# Review of a minibinder against the methicillin resistance regulatory protein MecI

Target, MecI from Planctomycetia: MKKKSNSTSPRLTAGEIEILEMLWAAGAVTLSAAHKAMKRAIGYTTVQTRLNRLVEKGFVVRSDDRPAQYSAAVSPNDVSAGHLDLLLKRVSGGSVVPLVTHLVRDRRLSSDEVSELKALIEQAEKDLGSSSKKGR

Starting binder and first template: SEAIALIILIIALLHPGLFFPNFSDQMRFYRRNLIALRRSSHPQIRRFAEEELREYEADDDEEEEQ

Predicted starting complex, target first:
């Protein structure tokens, strides 16, 4: 994605994220195929409006085909990185490491909270290892 | 606590596939923690949480159309 974001970070609504998830699974689709690929009842015009907004925001590419095809221009990681940048900019001046380090070093967290965070990190590591191992 | 919610948000955003196999579940978890942060003792965190929740739900009315 090539966003010319100097002062405004593009934000995604819940409905727009739902469209992106469909595109990440389906690949390039026409509007009709996109509407049929949605996992719940959503109006055809609503899907169209959200796709067009995502094109304007630079998250979706619309082809020159007839009919046009739509595909995601960003990965899930790209979207998460954008949200993280916004959080860091608003809360900690652009760096996550000093903020997390400060919070973890017992000045802001109880021993119970530190234990909870360790458990979450350990669970995440197991999920990654398990997923990798079970791949094929 | 607000510190836990903030750290969870940071971890979830740093590692998008780490806790959740699909992005929607990650974003619902993100939203839940933003709700908790609306009660933060820090004004910057409260404002961030309120603004992000407003943007996240900005097109809810469109889903009730046919």

Every structure and every effect on binding described here was computed, and none was measured.

## Glu51→Asp

With Glu51→Asp, predicted binding held steady. Glu51, in the binder's third helix, had formed salt bridges with target Arg11 and Arg90. The shorter aspartate kept only Arg90, while binder Asp59 gained a bridge to target Arg53. The swap was not kept.

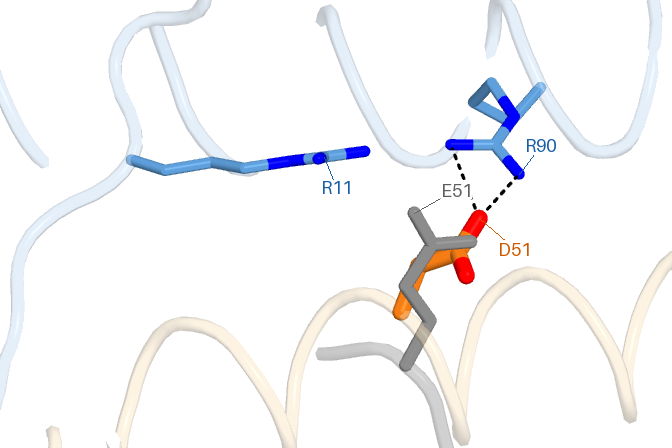
Glu51→Asp, with the old side chain in gray, the new one in orange and target Arg11 and Arg90 in blue. In every panel, a dashed line is a polar contact in that particular model; the text counts only contacts that most of the models share.

## Leu18→His

The binder with Leu18→His was expected to bind about as avidly as the template. This loop leucine had no stable target contact to lose, although the mutant could not be placed reliably enough to judge the histidine. The template stood.

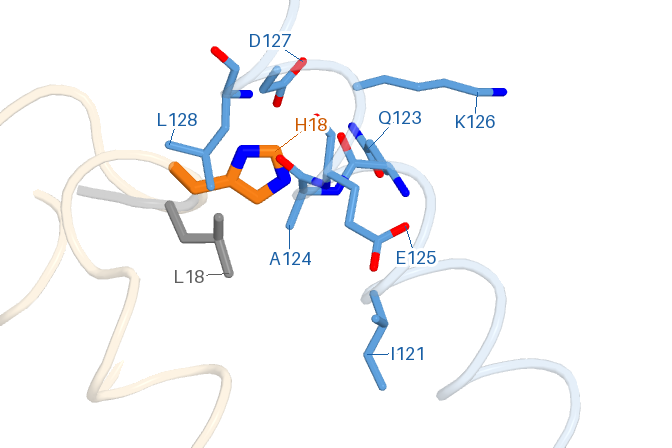
Leu18→His laid onto the earlier pose, near target Ile121, Ala124 and Leu128.

## Ile7→Val + Glu52→Gly + Ala58→Val

Against the template, Ile7→Val + Glu52→Gly + Ala58→Val was predicted to be weaker and was dropped. Ile7, in the first helix, had rested against target Leu103, Leu109 and Leu117. Glu52, in the third, had paired with target Arg11, and loop residue Ala58 had grazed target Thr13. Glycine removed a charge and may have loosened the helix, but the mutant's placement was uncertain and no single swap could be blamed.

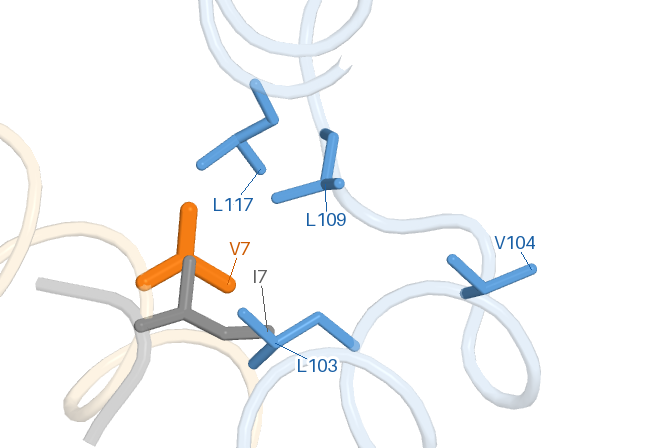
Ile7→Val with target Leu103, Val104, Leu109 and Leu117.

## Ile10→Met

Ile10→Met was modelled as probably indistinguishable from the template and was not kept. This first-helix position stayed against target Val96 and traded target Leu99 for Val100, plausibly an even exchange of hydrophobic contact. Binder Glu55 lost its salt bridge to target Arg11 at no evident cost.

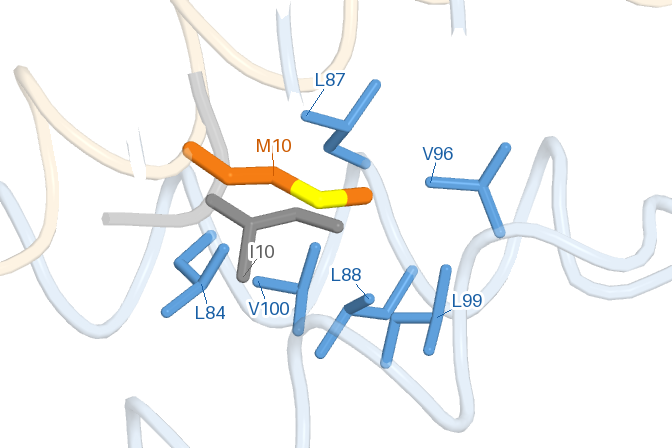
Ile10→Met with target Val96, Leu99, Val100 and nearby leucines.

## Ile4→Leu + His42→Phe + Glu50→Arg

Once Ile4→Leu + His42→Phe + Glu50→Arg was in the sequence, computed affinity was essentially unchanged. Ile4, in the first helix, had leaned on target Glu113, whereas loop His42 and third-helix Glu50 had no lasting target contacts. The mutant's pose was unresolved, and the template stayed.

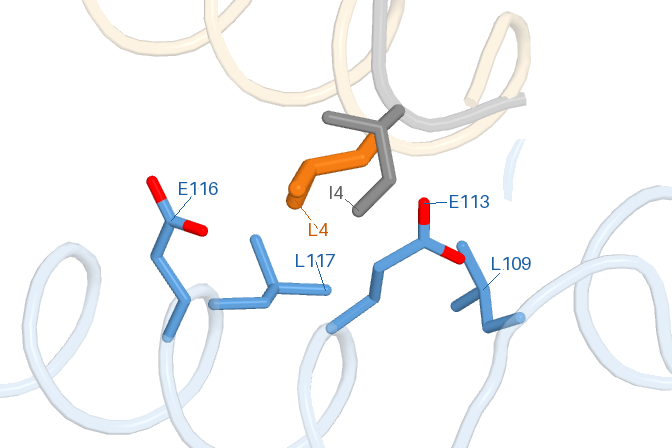
Ile4→Leu with target Leu109, Glu113, Glu116 and Leu117.

## Glu52→Asp

Glu52→Asp left the binder neither more nor less potent in predicted binding and was set aside. Glu52 had lain against target Arg11 in a salt bridge. Retaining the charge may have sufficed, but the pose was too uncertain to show whether the bridge survived.

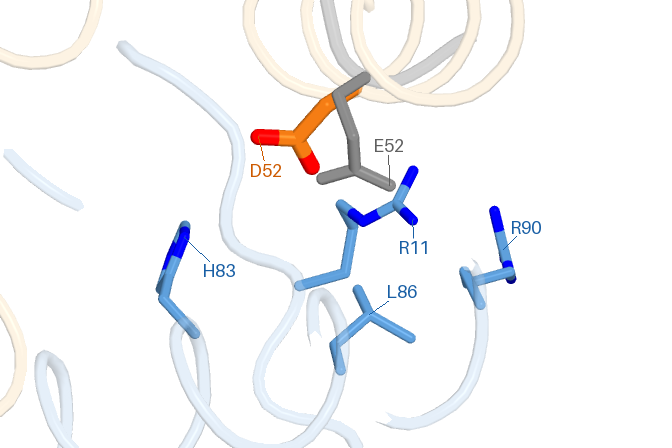
Glu52→Asp with target Arg11, His83, Leu86 and Arg90.

## Tyr30→His + Phe48→Ile + Glu63→Asp

With Tyr30→His + Phe48→Ile + Glu63→Asp, modelled binding dropped, so the template stood. Tyr30, in the second helix, had met target His83. Phe48, in the third, had covered target Leu86, Leu87, Arg90 and Val91. Glu63, in the tail, had bridged target Arg40 and Arg50. Losing the broad phenyl ring was a plausible cause, but the swaps came together and gave no dependable pose.

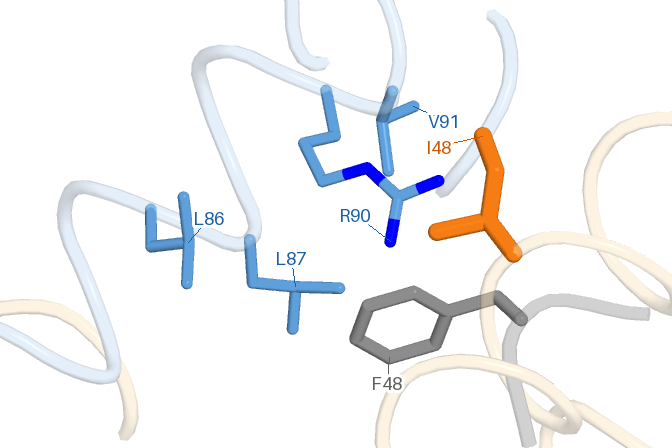
Phe48→Ile with target Leu86, Leu87, Arg90 and Val91.

## Gln26→Tyr

The binder with Gln26→Tyr was expected to bind far more avidly than the template. Gln26, in the second helix, had only hydrogen-bonded to target Ser80. Tyrosine lay against both Ser80 and neighboring target His83 and hydrogen-bonded to the histidine. Its ring probably buried more of this target helix while still offering a polar group. This mutant became the template.

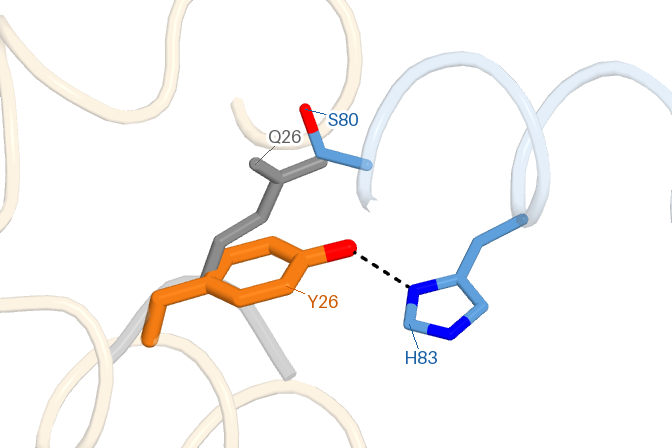
Gln26→Tyr with target Ser80 and His83.

## Glu55→Tyr

Against the new template, Glu55→Tyr was computed to be equivalent and was not kept. Both side chains rested on target Arg11 from the third helix, suggesting that charge was dispensable here. Binder Leu18 lost contact with target Leu128, while binder Asp59 escaped the like charge of target Glu16.

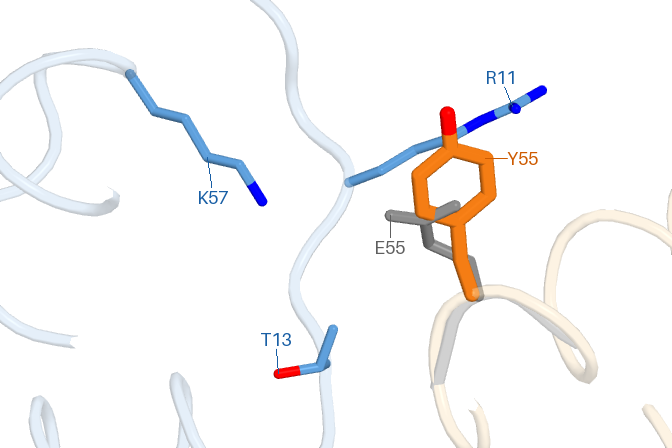
Glu55→Tyr with target Arg11, Thr13 and Lys57.

## Ile10→Trp

Ile10→Trp was flagged by the prediction as probably looser than the template and was dropped. Ile10 had only brushed target Leu84, Leu87 and Leu99 in this template. Tryptophan settled against Leu84, but the binder shifted, gaining contacts with target Leu87 and Arg50 and losing target Leu128. Since methionine had been tolerated earlier, the rigid, bulky indole may have been too much to accommodate.

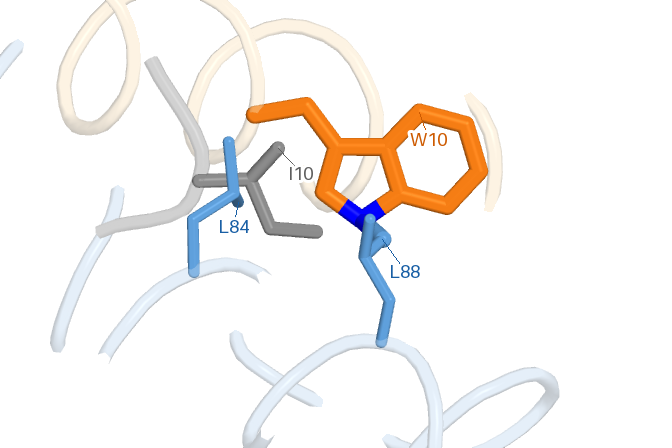
Ile10→Trp with target Leu84 and Leu88, the old binder laid onto the new pose.

## Met27→Phe

Once Met27→Phe was in the sequence, predicted affinity was far lower, and methionine stayed. Both side chains reached target Ile17 and His83 from the second helix, but the pose moved. Binder Asp59 lost its hydrogen bond to target Thr13 and its salt bridge to target Arg50, and binder Leu18 left target Leu128. Flexible methionine probably fitted where a rigid ring forced the binder to reposition.

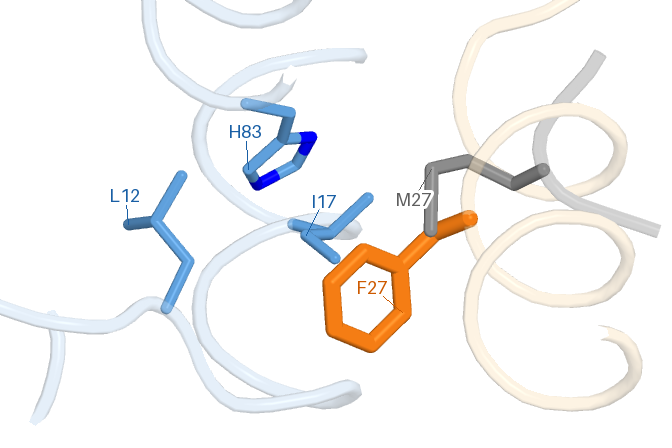
Met27→Phe with target Leu12, Ile17 and His83.

## Phe23→Val

Phe23→Val rendered the binder far less potent in modelled binding and was discarded. Phe23, in the second helix, had spanned target Ile17, Glu21, Trp24, Pro76 and Val79. Valine no longer reached Ile17 or Val79, and binder Tyr56 also lost Ile17. The small branched side chain apparently underfilled this largely hydrophobic site.

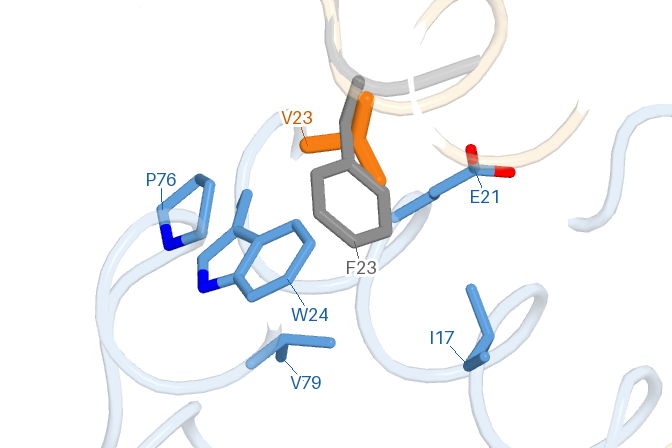
Phe23→Val with target Ile17, Glu21, Trp24, Pro76 and Val79.

## Glu65→Ser

With Glu65→Ser, computed binding held steady, and the template remained. Glu65, near the tail's end, had no persistent partner, and serine merely skimmed target Ala41. Target Arg53 switched its salt bridge from binder Glu62 to Asp60, suggesting that the tail's acids could substitute for one another.

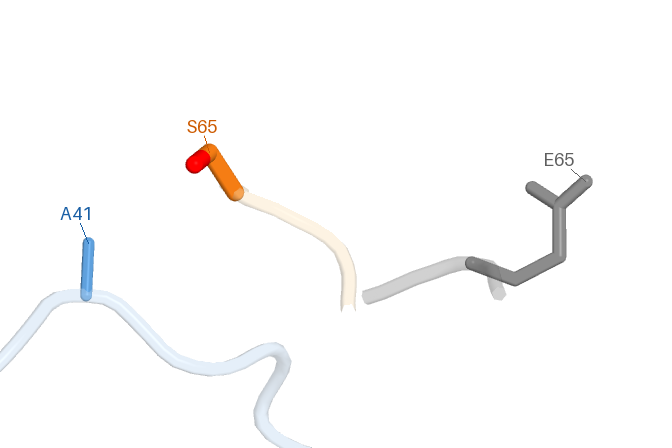
Glu65→Ser with target Ala41, the old binder laid onto the new pose.

## His15→Tyr

The binder with His15→Tyr was expected to bind more avidly than the template. His15, in the loop after the first helix, had made no consistent target contact. The larger tyrosine reached target Leu128, probably adding nonpolar contact from an otherwise unused position. It joined Tyr26 in the template.

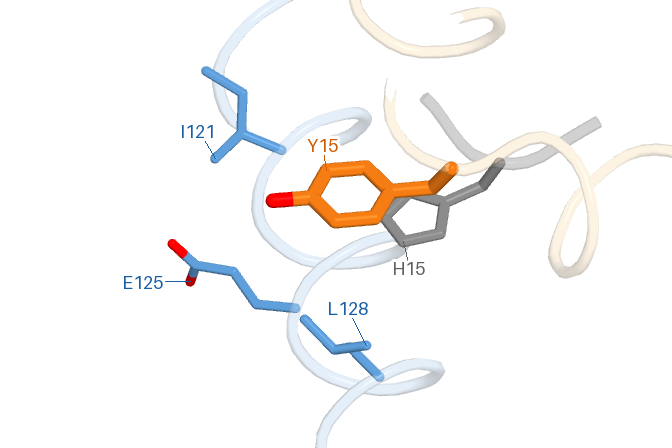
His15→Tyr with target Ile121, Glu125 and Leu128.

## Leu13→Ile + Phe48→Thr + Asp59→Ser

Against that template, Leu13→Ile + Phe48→Thr + Asp59→Ser was predicted to be far weaker and was dropped. First-helix Leu13 had contacted target Leu84, and Phe48 had covered target Leu86, Leu87 and Arg90. Asp59, in the tail, had hydrogen-bonded to target Thr13 and bridged target Arg50 and Arg53. Both hydrophobic cover and charge pairing probably suffered, but their shares were inseparable and the mutant's pose was unreliable.

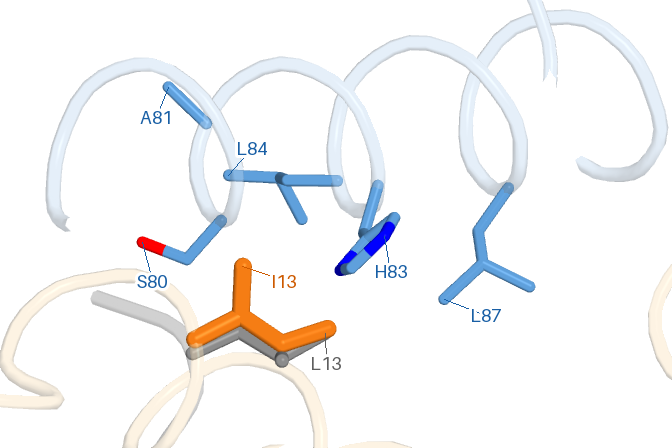
Leu13→Ile with target Ser80, His83, Leu84 and Leu87.

## Glu51→Asp on the later template

Glu51→Asp was again modelled as probably indistinguishable from the template and was not kept. Either acid bridged target Arg90, so length seemed unimportant. New contacts from binder Ile7 to target Val100 and binder His42 to target Asp106 brought no clear benefit.

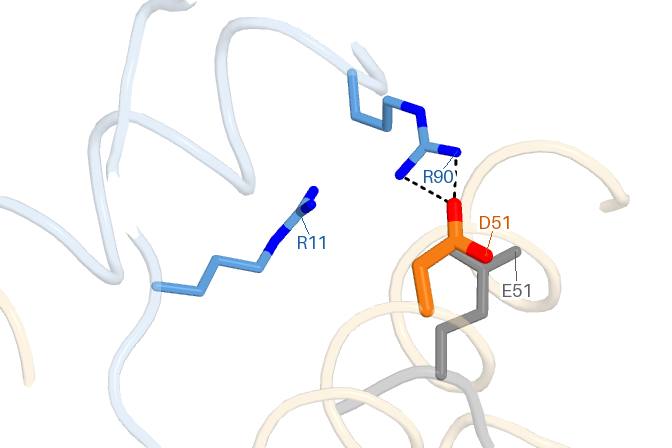
Glu51→Asp with target Arg11 and Arg90.

## Leu14→Ala + His42→Phe + Glu63→Asp

Once Leu14→Ala + His42→Phe + Glu63→Asp was in the sequence, predicted affinity was higher, and all three swaps entered the template. First-helix Leu14 had pressed against target Leu84, whereas alanine only grazed target Leu84 and Val104. Neither residue at binder position 42 engaged the target steadily. Asp63 gave up the bridges to target Arg40 and Arg50 but escaped the like charge of target Glu18.

The pose shifted, bringing binder Leu9 onto target Leu87. Binder Asp59 gained a hydrogen bond to the backbone of target Gly15 and parted from target Glu16 and Arg53. Better seating and less repulsion may explain the gain, though no swap could be credited alone.

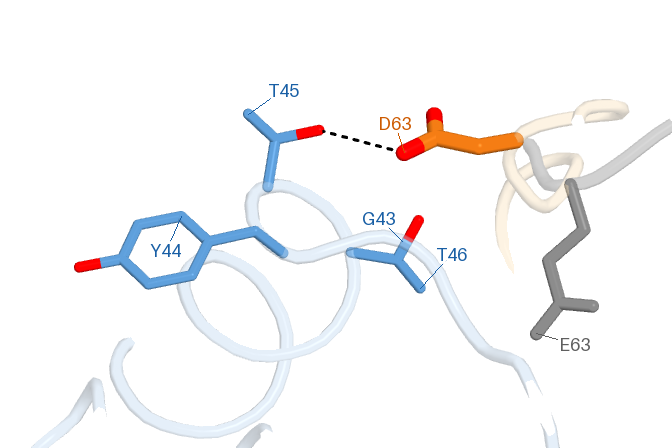
Glu63→Asp with target Gly43 through Thr46, the old binder laid onto the new pose.

## Glu55→Asp

Glu55→Asp rendered the binder less potent in predicted binding and was dropped. Aspartate stayed against target Arg11 and even added a salt bridge, so the contacts did not explain the loss. Its poorer helix-forming tendency than glutamate or the previously tolerated tyrosine was one possibility.

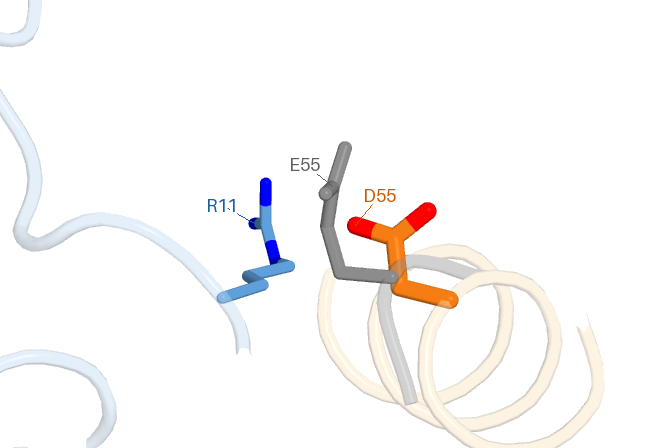
Glu55→Asp with target Arg11.

## Ile7→Leu

With Ile7→Leu, modelled binding held steady, and the template was retained. Both side chains sat against target Val100, which apparently accepted either shape of a similarly sized hydrophobic group.

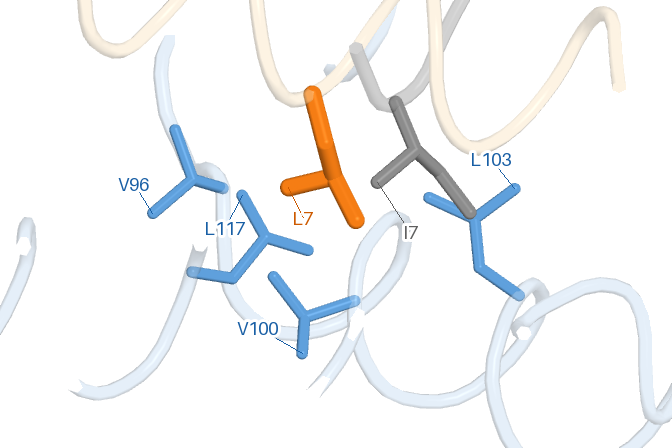
Ile7→Leu with target Val96, Val100, Leu103 and Leu117.

## The final design and what the target favored

The best design carried Leu14→Ala + His15→Tyr + Gln26→Tyr + His42→Phe + Glu63→Asp. It was predicted to bind far better than the starting binder, with a confidently modelled interface.

Final sequence: SEAIALIILIIALAYPGLFFPNFSDYMRFYRRNLIALRRSSFPQIRRFAEEELREYEADDDEDEEQ

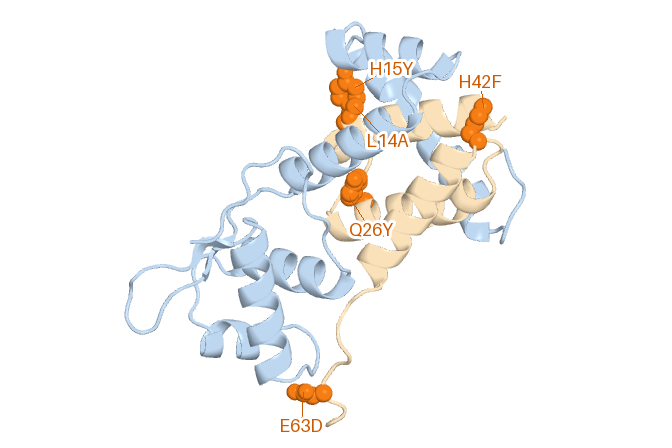
The final complex, with the target in pale blue, the binder in pale orange and side chains that differ from the start as orange spheres.

The predictions favored a closely fitted second helix: a large ring at binder position 23 for the site around target Ile17 and Trp24, tyrosine at 26 against target Ser80 and His83, and flexible methionine at 27. Tyrosine at binder position 15 also helped, although its target partner had changed from Leu128 to Val114 by the final design. Binder Phe48 looked worth preserving over target Leu86 and Leu87, but it was only ever replaced alongside other swaps.

Around this core, the predictions favored medium-sized hydrophobic residues at binder positions 7 and 10. The final design also kept acids at 52, 59, 60 and 62 facing target arginines, though an added salt bridge did not reliably improve predicted binding. The single swaps to avoid were valine at 23, phenylalanine at 27, tryptophan at 10 and aspartate at 55.